# Varying a nanobody against peptidyl-tRNA hydrolase

Our target was a peptidyl-tRNA hydrolase from Bilateria: MSTNTIVQYILLRTDLLKEMGWSIGSVVAQACHASTAVLHLYKDDETTMKYLDDMDNMHKVVLEVPNEDSLKKVAEKLKENFISHKLWIEQPENIPTCIALKPYPKDEVKKFVGKYKLLKLQMNGD

We began with this nanobody, numbered sequentially like the target: QVQLVESGGGLVQAGGSLRLSCAASRRGFKILGMAWFRQAPGKEREFVAKIDLQIGETTYGDSVKGRFTISRDNAEYLVYLQMDSLKPEDTAVYYCAADARLPGIRLSPSKVYWGQGTQVTVSS

Predicted structure:
């Protein structure tokens, strides 16, 4: 990918499946919730529009985060650094499960997300 | 470039209130968000509050939730920080920050621009 490629980064808790017993479908739905929400919130943003204008070539990168505390720490860092995102709070459990960033040129956000590993779950790691 | 001018700092007694203002001069930049940070002597800069100017969402640091309110003027890139129930530990230089980019076909990276700061002193 070029340095100007617009990418949507998603951070997903792996403990939902591994420790809390959520089905793979429920875990995947968290990423879908967060992604849909952030794209809607920022639908008029120039980079979101450019990302969606090239719809057949949208790039998403799903990264793993081990637990709720780690996810919340990422959310705090993103807020403090003006990185637009959605932290998805799943109901009825009322727990944070996933962060989806607004689409960004990769270089603008890599220092905030580059330390996280690609998700290795069957649904996302195939 | 983006220039930021803070105002409204001063001396206030504990329990009192103060309102800070920040005006952004932008010359073609789109300002995506504005925030307040603060720095007390000998301490690291601390996040206080942010408003996302695209969606209107506000965010607060844990130490100020419920006491401080960030808001915007609808007509300008002017944001306010209303500070209520002030404590001596709120004493700091308060900095306005803005996240901004040039709009257009070639997407320039956004940058964070900083004001010069305004002193807030809360006496016991």
């Amino acid at each position: 990918m070029s340095t100007n490629t617009i990418v949507q980064y998603i951070l997903l808790r792996t403990d939902l499946l591994k420790e809390m017993g959520w089905s793979i479908g429920s875990v995947v739905a968290q990423a879908c919730h967060a992604s849909t929400a952030v794209l809607h919130l920022y639908k008029d943003d120039e980079t979101t529009m450019k990302y969606l204008d090239d719809m057949d070539n949208m790039h998403k990168v799903v990264l793993e985060v081990p637990n709720e505390d780690s996810l919340k720490k990422v959310a705090e860092k993103l807020k403090e650094n003006f990185i637009s995102h959605k932290l998805w709070i799943e109901q009825p459990e009322n727990i944070p499960t996933c962060i989806a960033l607004k689409p960004y040129p990769k270089d603008e956000v890599k220092k905030f997300v580059g330390k996280y590993k690609l998700l290795k779950l069957q649904m996302n790691g195939d | 470039q983006v220039q930021l001018v803070e105002s409204g700092g001063g001396l206030v007694q504990a329990g009192g209130s103060l309102r800070l203002s920040c005006a952004a001069s932008r010359r073609g930049f789109k300002i995506l968000g504005m925030a307040w940070f603060r720095q007390a002597p000998g301490k690291e800069r601390e996040f206080v509050a942010k408003i996302d100017l695209q969606i209107g969402e506000t965010t607060y640091g844990d130490s100020v939730k419920g006491r401080f309110t960030i808001s915007r003027d609808n007509a300008e890139y002017l944001v306010y920080l209303q500070m209520d129930s002030l404590k001596p530990e709120d004493t700091a230089v308060y900095y306005c920050a803005a996240d901004a980019r040039l709009p257009g076909i070639r997407l320039s990276p956004s940058k964070v621009y900083w004001g010069q700061g305004t002193q807030v002193t809360v006496s016991s």

All structures and binding effects here were predicted by computation, and none was measured.

## 1. G33Y and E57L

The binder's Gly33, in CDR1, grazed target Phe82, while Glu57, in CDR2, had no steady partner. Against the starting design, our first reference, this variant was predicted to bind far more weakly. No reliable pose emerged, perhaps because tyrosine crowded Phe82.

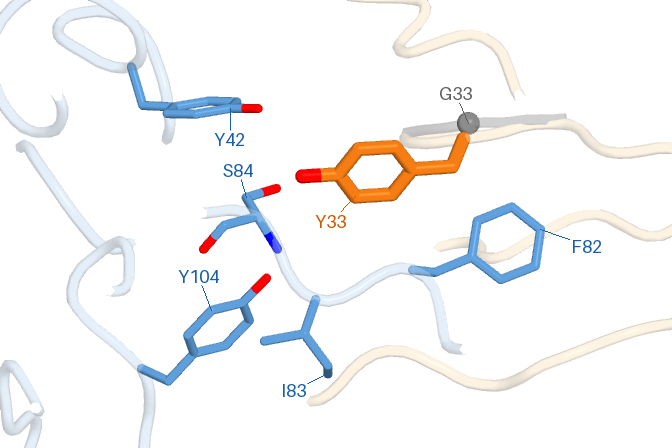
G33Y is laid onto the reference pose near target Tyr42 and Phe82, with the old residue gray, the new orange and the target blue. The close-ups each come from a single predicted structure, whose polar contacts are dashed; some don't hold up in repeat predictions, and the text doesn't count them.

## 2. K50E and G104R

In CDR2, Lys50 hydrogen-bonded to the backbone of target Lys79 and lay against Lys79 and Phe82. In CDR3, Gly104 made a backbone hydrogen bond to target Glu46. The pair was expected to reduce affinity sharply, and the complex became uncertain. Glutamate cannot donate lysine's hydrogen bond, a plausible cause.

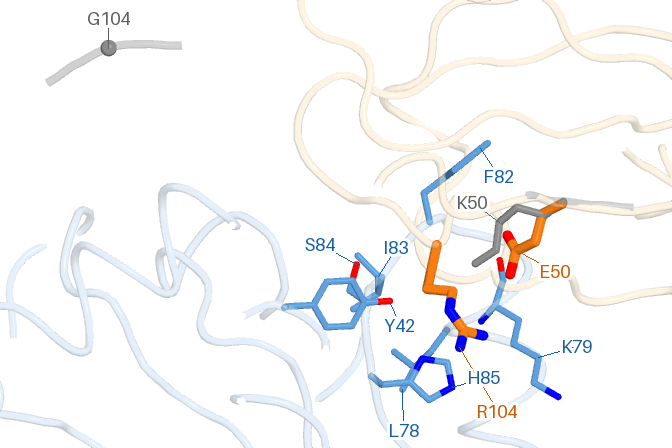
K50E and G104R are overlaid on the reference pose, with target Lys79 and Phe82.

## 3. G104K and S110N

Here CDR3 changed at Gly104, bonded to target Glu46, and at Ser110, which brushed target Glu108. The variant was a much poorer predicted binder, with no dependable placement. Lysine might seem suited to a glutamate, but the loop may have needed glycine's flexibility.

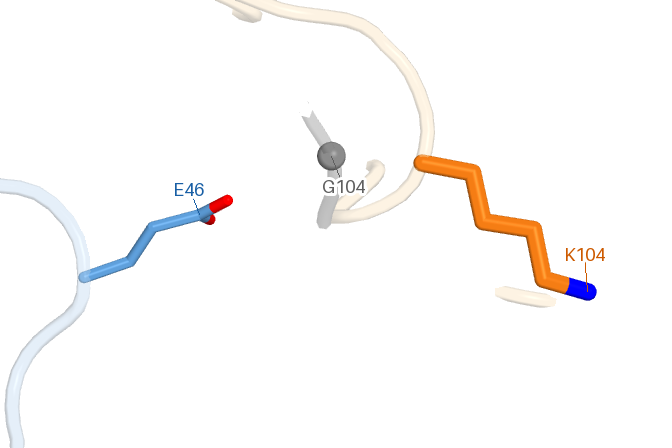
G104K is overlaid on the reference pose beside target Glu46.

## 4. A35I and S108F

Ala35, in CDR1, rested against target Phe82, and the binder's Ser108, in CDR3, skimmed target Glu108. Predicted binding was far weaker, and the pose was unresolved. Either larger side chain could have overfilled its space.

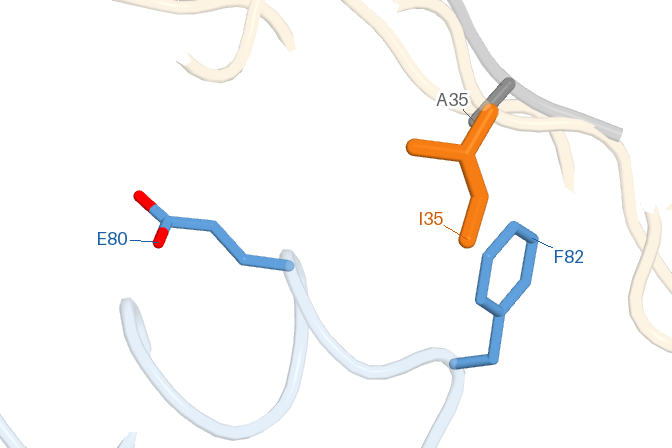
A35I is overlaid on the reference pose near target Glu80 and Phe82.

## 5. A35T and G104Y

These mutations replaced the alanine against target Phe82 and the glycine bonded to target Glu46. Expected affinity fell steeply, with no trustworthy pose. Threonine branches close to the backbone, like isoleucine, so position 35 may have lacked room, though losing glycine could also explain this.

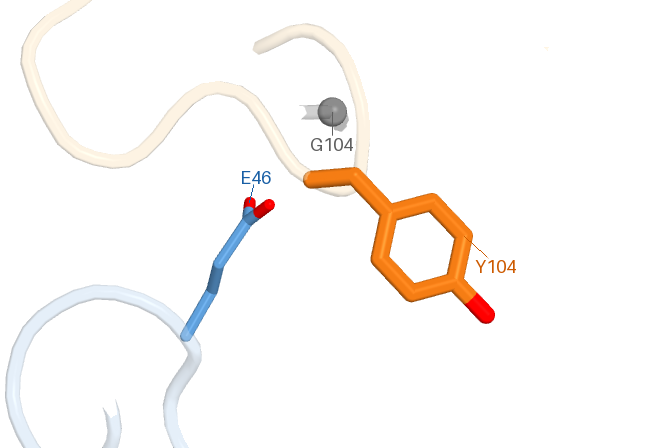
G104Y is overlaid on the reference pose beside target Glu46.

## 6. Q54H and P103H

Gln54, in CDR2, contacted target Tyr42 and hydrogen-bonded to target Asp45. Pro103, in CDR3, only grazed target Glu46. The variant was predicted to bind much more weakly and could not be placed reliably. Histidine's rigid ring may have missed the bond that glutamine reached.

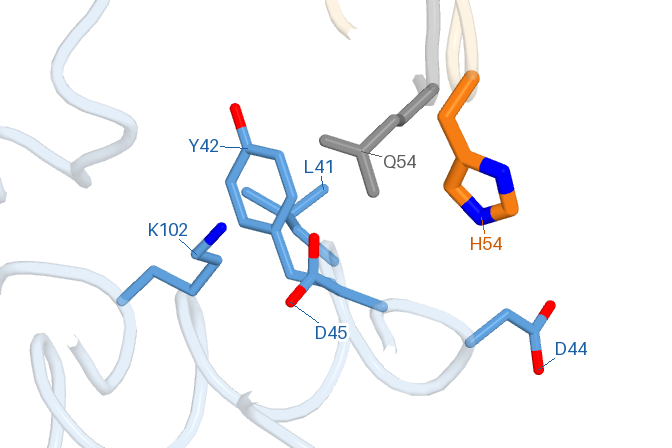
Q54H is overlaid on the reference pose near target Tyr42 and Asp45.

## 7. F29Y and D99N

Phe29, in CDR1, had no lasting target contact, while Asp99, in CDR3, leaned on target Phe82. This variant was a better predicted binder and became the reference.

Tyr29 remained unengaged, and Asn99 kept the Phe82 contact. The binder's Ser110 gained backbone and side-chain hydrogen bonds to target Glu108, while its Leu107 and Pro109 lost contact with target Thr47 and Glu108, respectively. A neutral amide probably suited the aromatic ring better than a charge, although neither mutation was tested alone.

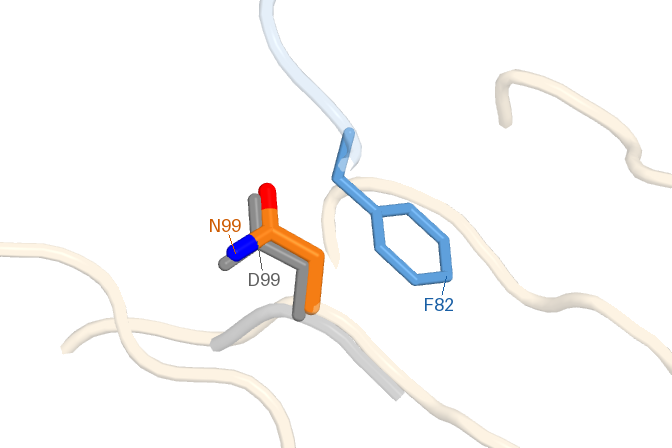
D99N is shown beside target Phe82.

## 8. Q54T and S110N

Both original residues made hydrogen bonds, Gln54 to target Asp45 and Ser110 to target Glu108. Replacing them was expected to reduce affinity greatly, and no convincing complex formed. Threonine was perhaps too short and asparagine too long to preserve those bonds.

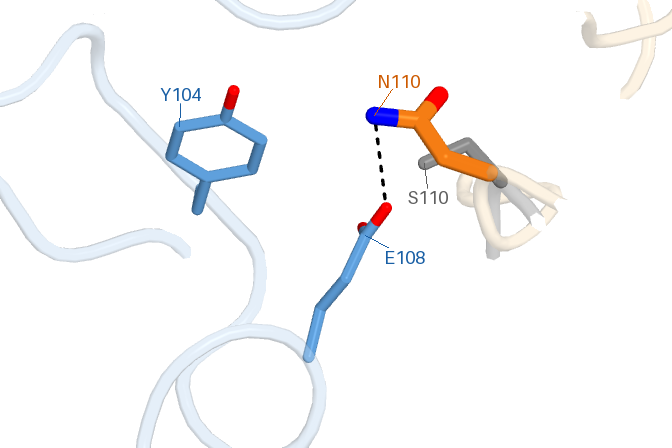
S110N is shown with target Tyr104 and Glu108.

## 9. Q54G and P103T

This variant removed the glutamine side chain spanning target Tyr42 and Asp45 and replaced the proline near target Glu46. It was a far poorer predicted binder, with an uncertain pose. Glycine offered nothing to bridge that gap, again pointing toward Gln54.

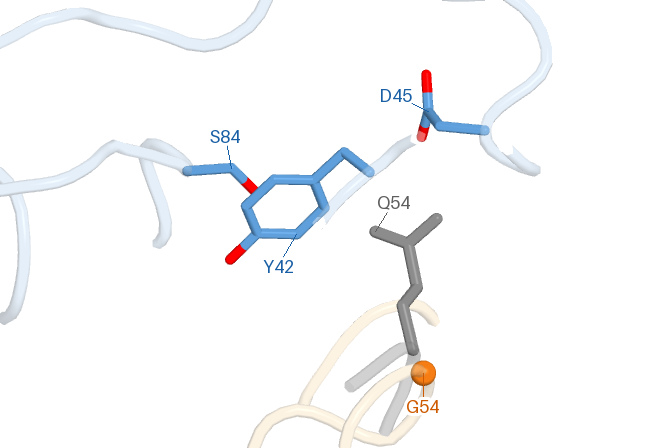
Q54G is overlaid on the reference pose near target Tyr42 and Asp45.

## 10. T59S and A98K

Thr59, in CDR2, lay against target Lys79, and Ala98, in CDR3, brushed target Phe82. Predicted binding was much weaker.

Ser59 still touched Lys79, but Lys98 found no steady partner and the binder shifted. Its Arg101 lost a salt bridge to target Glu46, Gly104 lost its bond to that residue, and Leu107 left target Lys50. The long, charged Lys98 may have displaced CDR3.

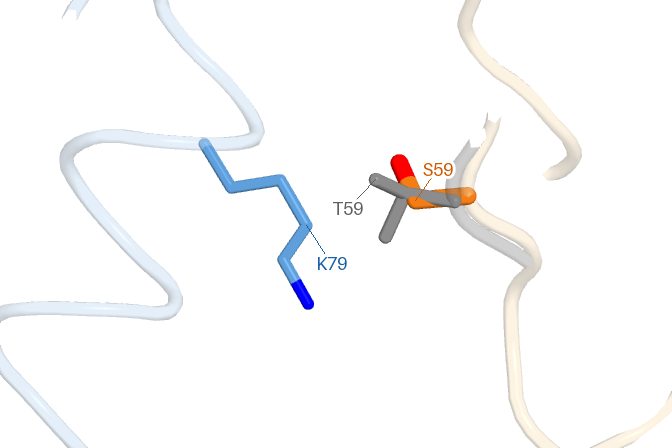
T59S is shown beside target Lys79.

## 11. R106P and V112I

Within CDR3, Arg106 had no stable target contact, and Val112 sat against target Phe82. The mutations were expected to enhance affinity, and both entered the reference.

Ile112 kept that contact, and Pro106 made none. The binder's Leu107 traded target Ile6 for Thr47, and Ser110 lost its backbone bond to target Glu108. Isoleucine may have covered the ring more fully, or proline may have stiffened the loop.

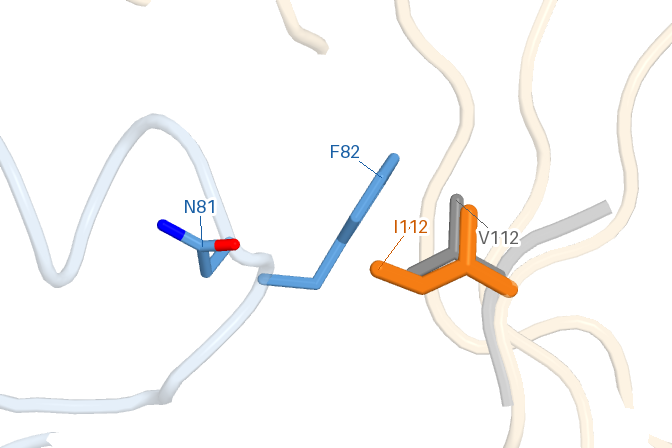
V112I is shown with target Asn81 and Phe82.

## 12. D52Y and R101W

Asp52, in CDR2, touched and hydrogen-bonded to target Tyr42, while Arg101, in CDR3, formed the salt bridge with target Glu46. The variant was predicted to bind far more weakly, with no credible pose. Bulky aromatics likely disrupted one or both polar pairings.

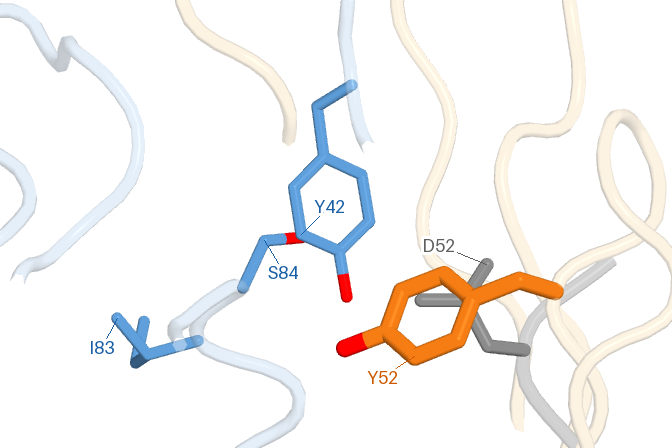
D52Y is shown with target Tyr42, Ile83 and Ser84.

## 13. G33N and T58L

Gly33 only skimmed target Phe82, and Thr58, in CDR2, had no regular partner. Predicted binding was tighter, making this the new reference.

Asn33 now nestled against Phe82, as did the binder's framework residue Phe37, and Ser110 regained its backbone bond to target Glu108. Leu58 made no steady contact. Asparagine plausibly filled a gap too small for tyrosine, though leucine may have helped indirectly.

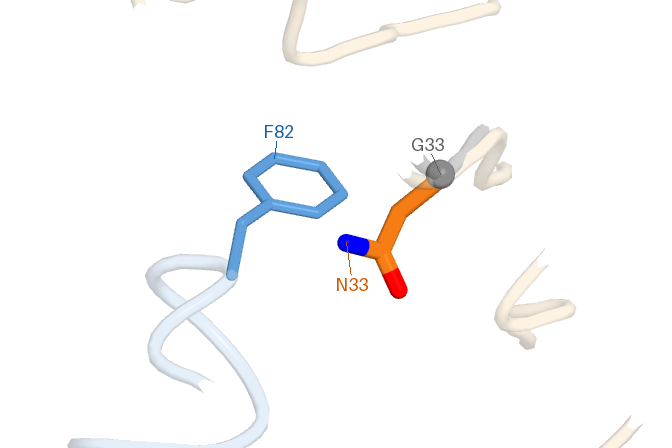
G33N is shown beside target Phe82.

## 14. D52N and I55P

In CDR2, Asp52 bonded to target Tyr42, and Ile55 covered target Leu41 and Tyr42. This variant was a much poorer predicted binder and had no reliable placement. Asparagine may have weakened the hydrogen bond, or proline may have bent the loop away from this helix.

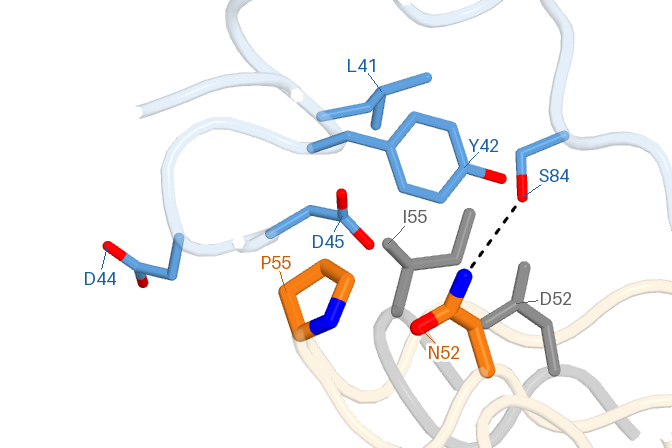
D52N and I55P are shown near target Leu41 and Tyr42.

## 15. N33G and G104R

Asn33 rested on target Phe82, and Gly104 bonded to target Glu46. Changing both was expected to reduce affinity.

Gly33 merely grazed Phe82, and the binder's Phe37 lost the ring too. Arg104 had no steady contact. The binder's Ile112 reached target Asn81, but Arg101 approached the like-charged target Lys102. Losses at either site could explain the decline. Because a pose survived with Arg104, K50E looked the likelier culprit in variant 2, albeit on a different background.

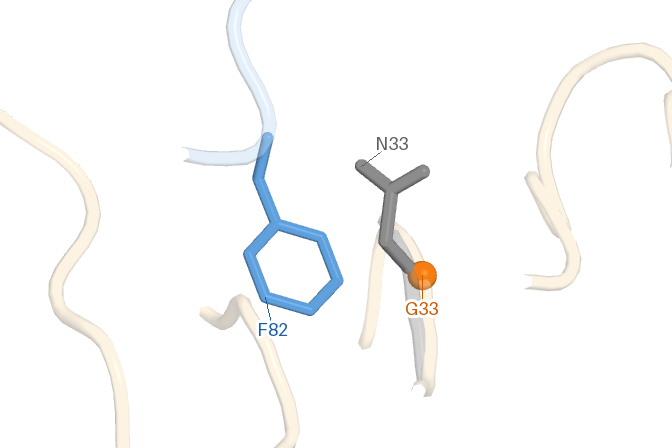
N33G is shown beside target Phe82.

## 16. Q54K and A97L

Gln54 spanned target Tyr42 and Asp45, while Ala97, in CDR3, adjoined target Phe82. Predicted binding was far weaker, and the pose was unresolved. Lysine's opposite charge to Asp45 did not rescue the pair, perhaps because its geometry was unsuitable or leucine crowded the ring.

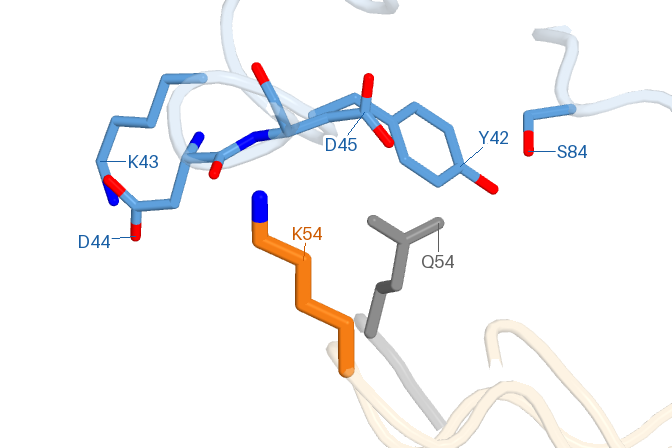
Q54K is overlaid on the reference pose near target Tyr42 and Asp45.

## 17. T59Y and P103H

Thr59 contacted target Lys79, and Pro103 brushed target Glu46. The variant was predicted to bind about as well as the reference, which we kept.

Tyr59 held Lys79, joined by framework Phe47, while His103 had no steady partner. The binder's Gly104 and Leu107 lost target Glu46, Leu107 gained target Ile6, and Arg101 neared target Lys102. Gains and losses may have cancelled. Tolerance of His103 here also cast suspicion on Q54H in variant 6.

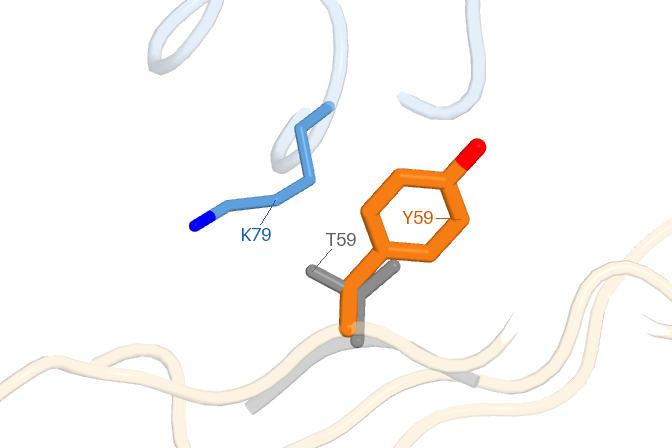
T59Y is shown beside target Lys79.

## What the target wanted

Variant 13 was the best overall, carrying F29Y, G33N, T58L, D99N, R106P and V112I. It had a confidently modelled interface and was predicted to bind far more tightly than the start: QVQLVESGGGLVQAGGSLRLSCAASRRGYKILNMAWFRQAPGKEREFVAKIDLQIGELTYGDSVKGRFTISRDNAEYLVYLQMDSLKPEDTAVYYCAANARLPGIPLSPSKIYWGQGTQVTVSS

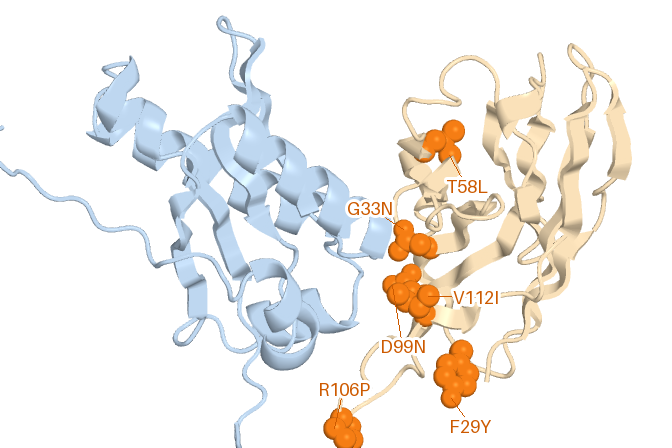
The whole final complex is shown with the target pale blue, the binder pale orange and the changed side chains as orange spheres.

The predictions favored a snug, largely uncharged pocket around the target's Phe82 loop, built from the binder's Asn33, Ala35, Phe37, Ala97, Asn99 and Ile112. At its edge, binder Lys50 touched the ring and donated a hydrogen bond to the backbone of target Lys79. Binder Phe47 met target Glu80, and position 59 appeared to accept threonine or tyrosine against Lys79.

Around target Leu41, Tyr42 and Asp45, they favored keeping CDR2's hydrogen-bonding Asp52 and Gln54 and its hydrophobic Ile55. In CDR3, they favored a positive Arg101 and a flexible Gly104 at target Glu46, a hydrophobic Leu107 along that helix, and a small hydroxyl, Ser110, at target Glu108.

Because mutations came in pairs, individual blame remained uncertain. Still, the predictions argued against tyrosine at binder position 33, larger residues at 35, 97 or 98, charge reversal at 50, and replacing Asp52, Gln54, Gly104 or Ser110.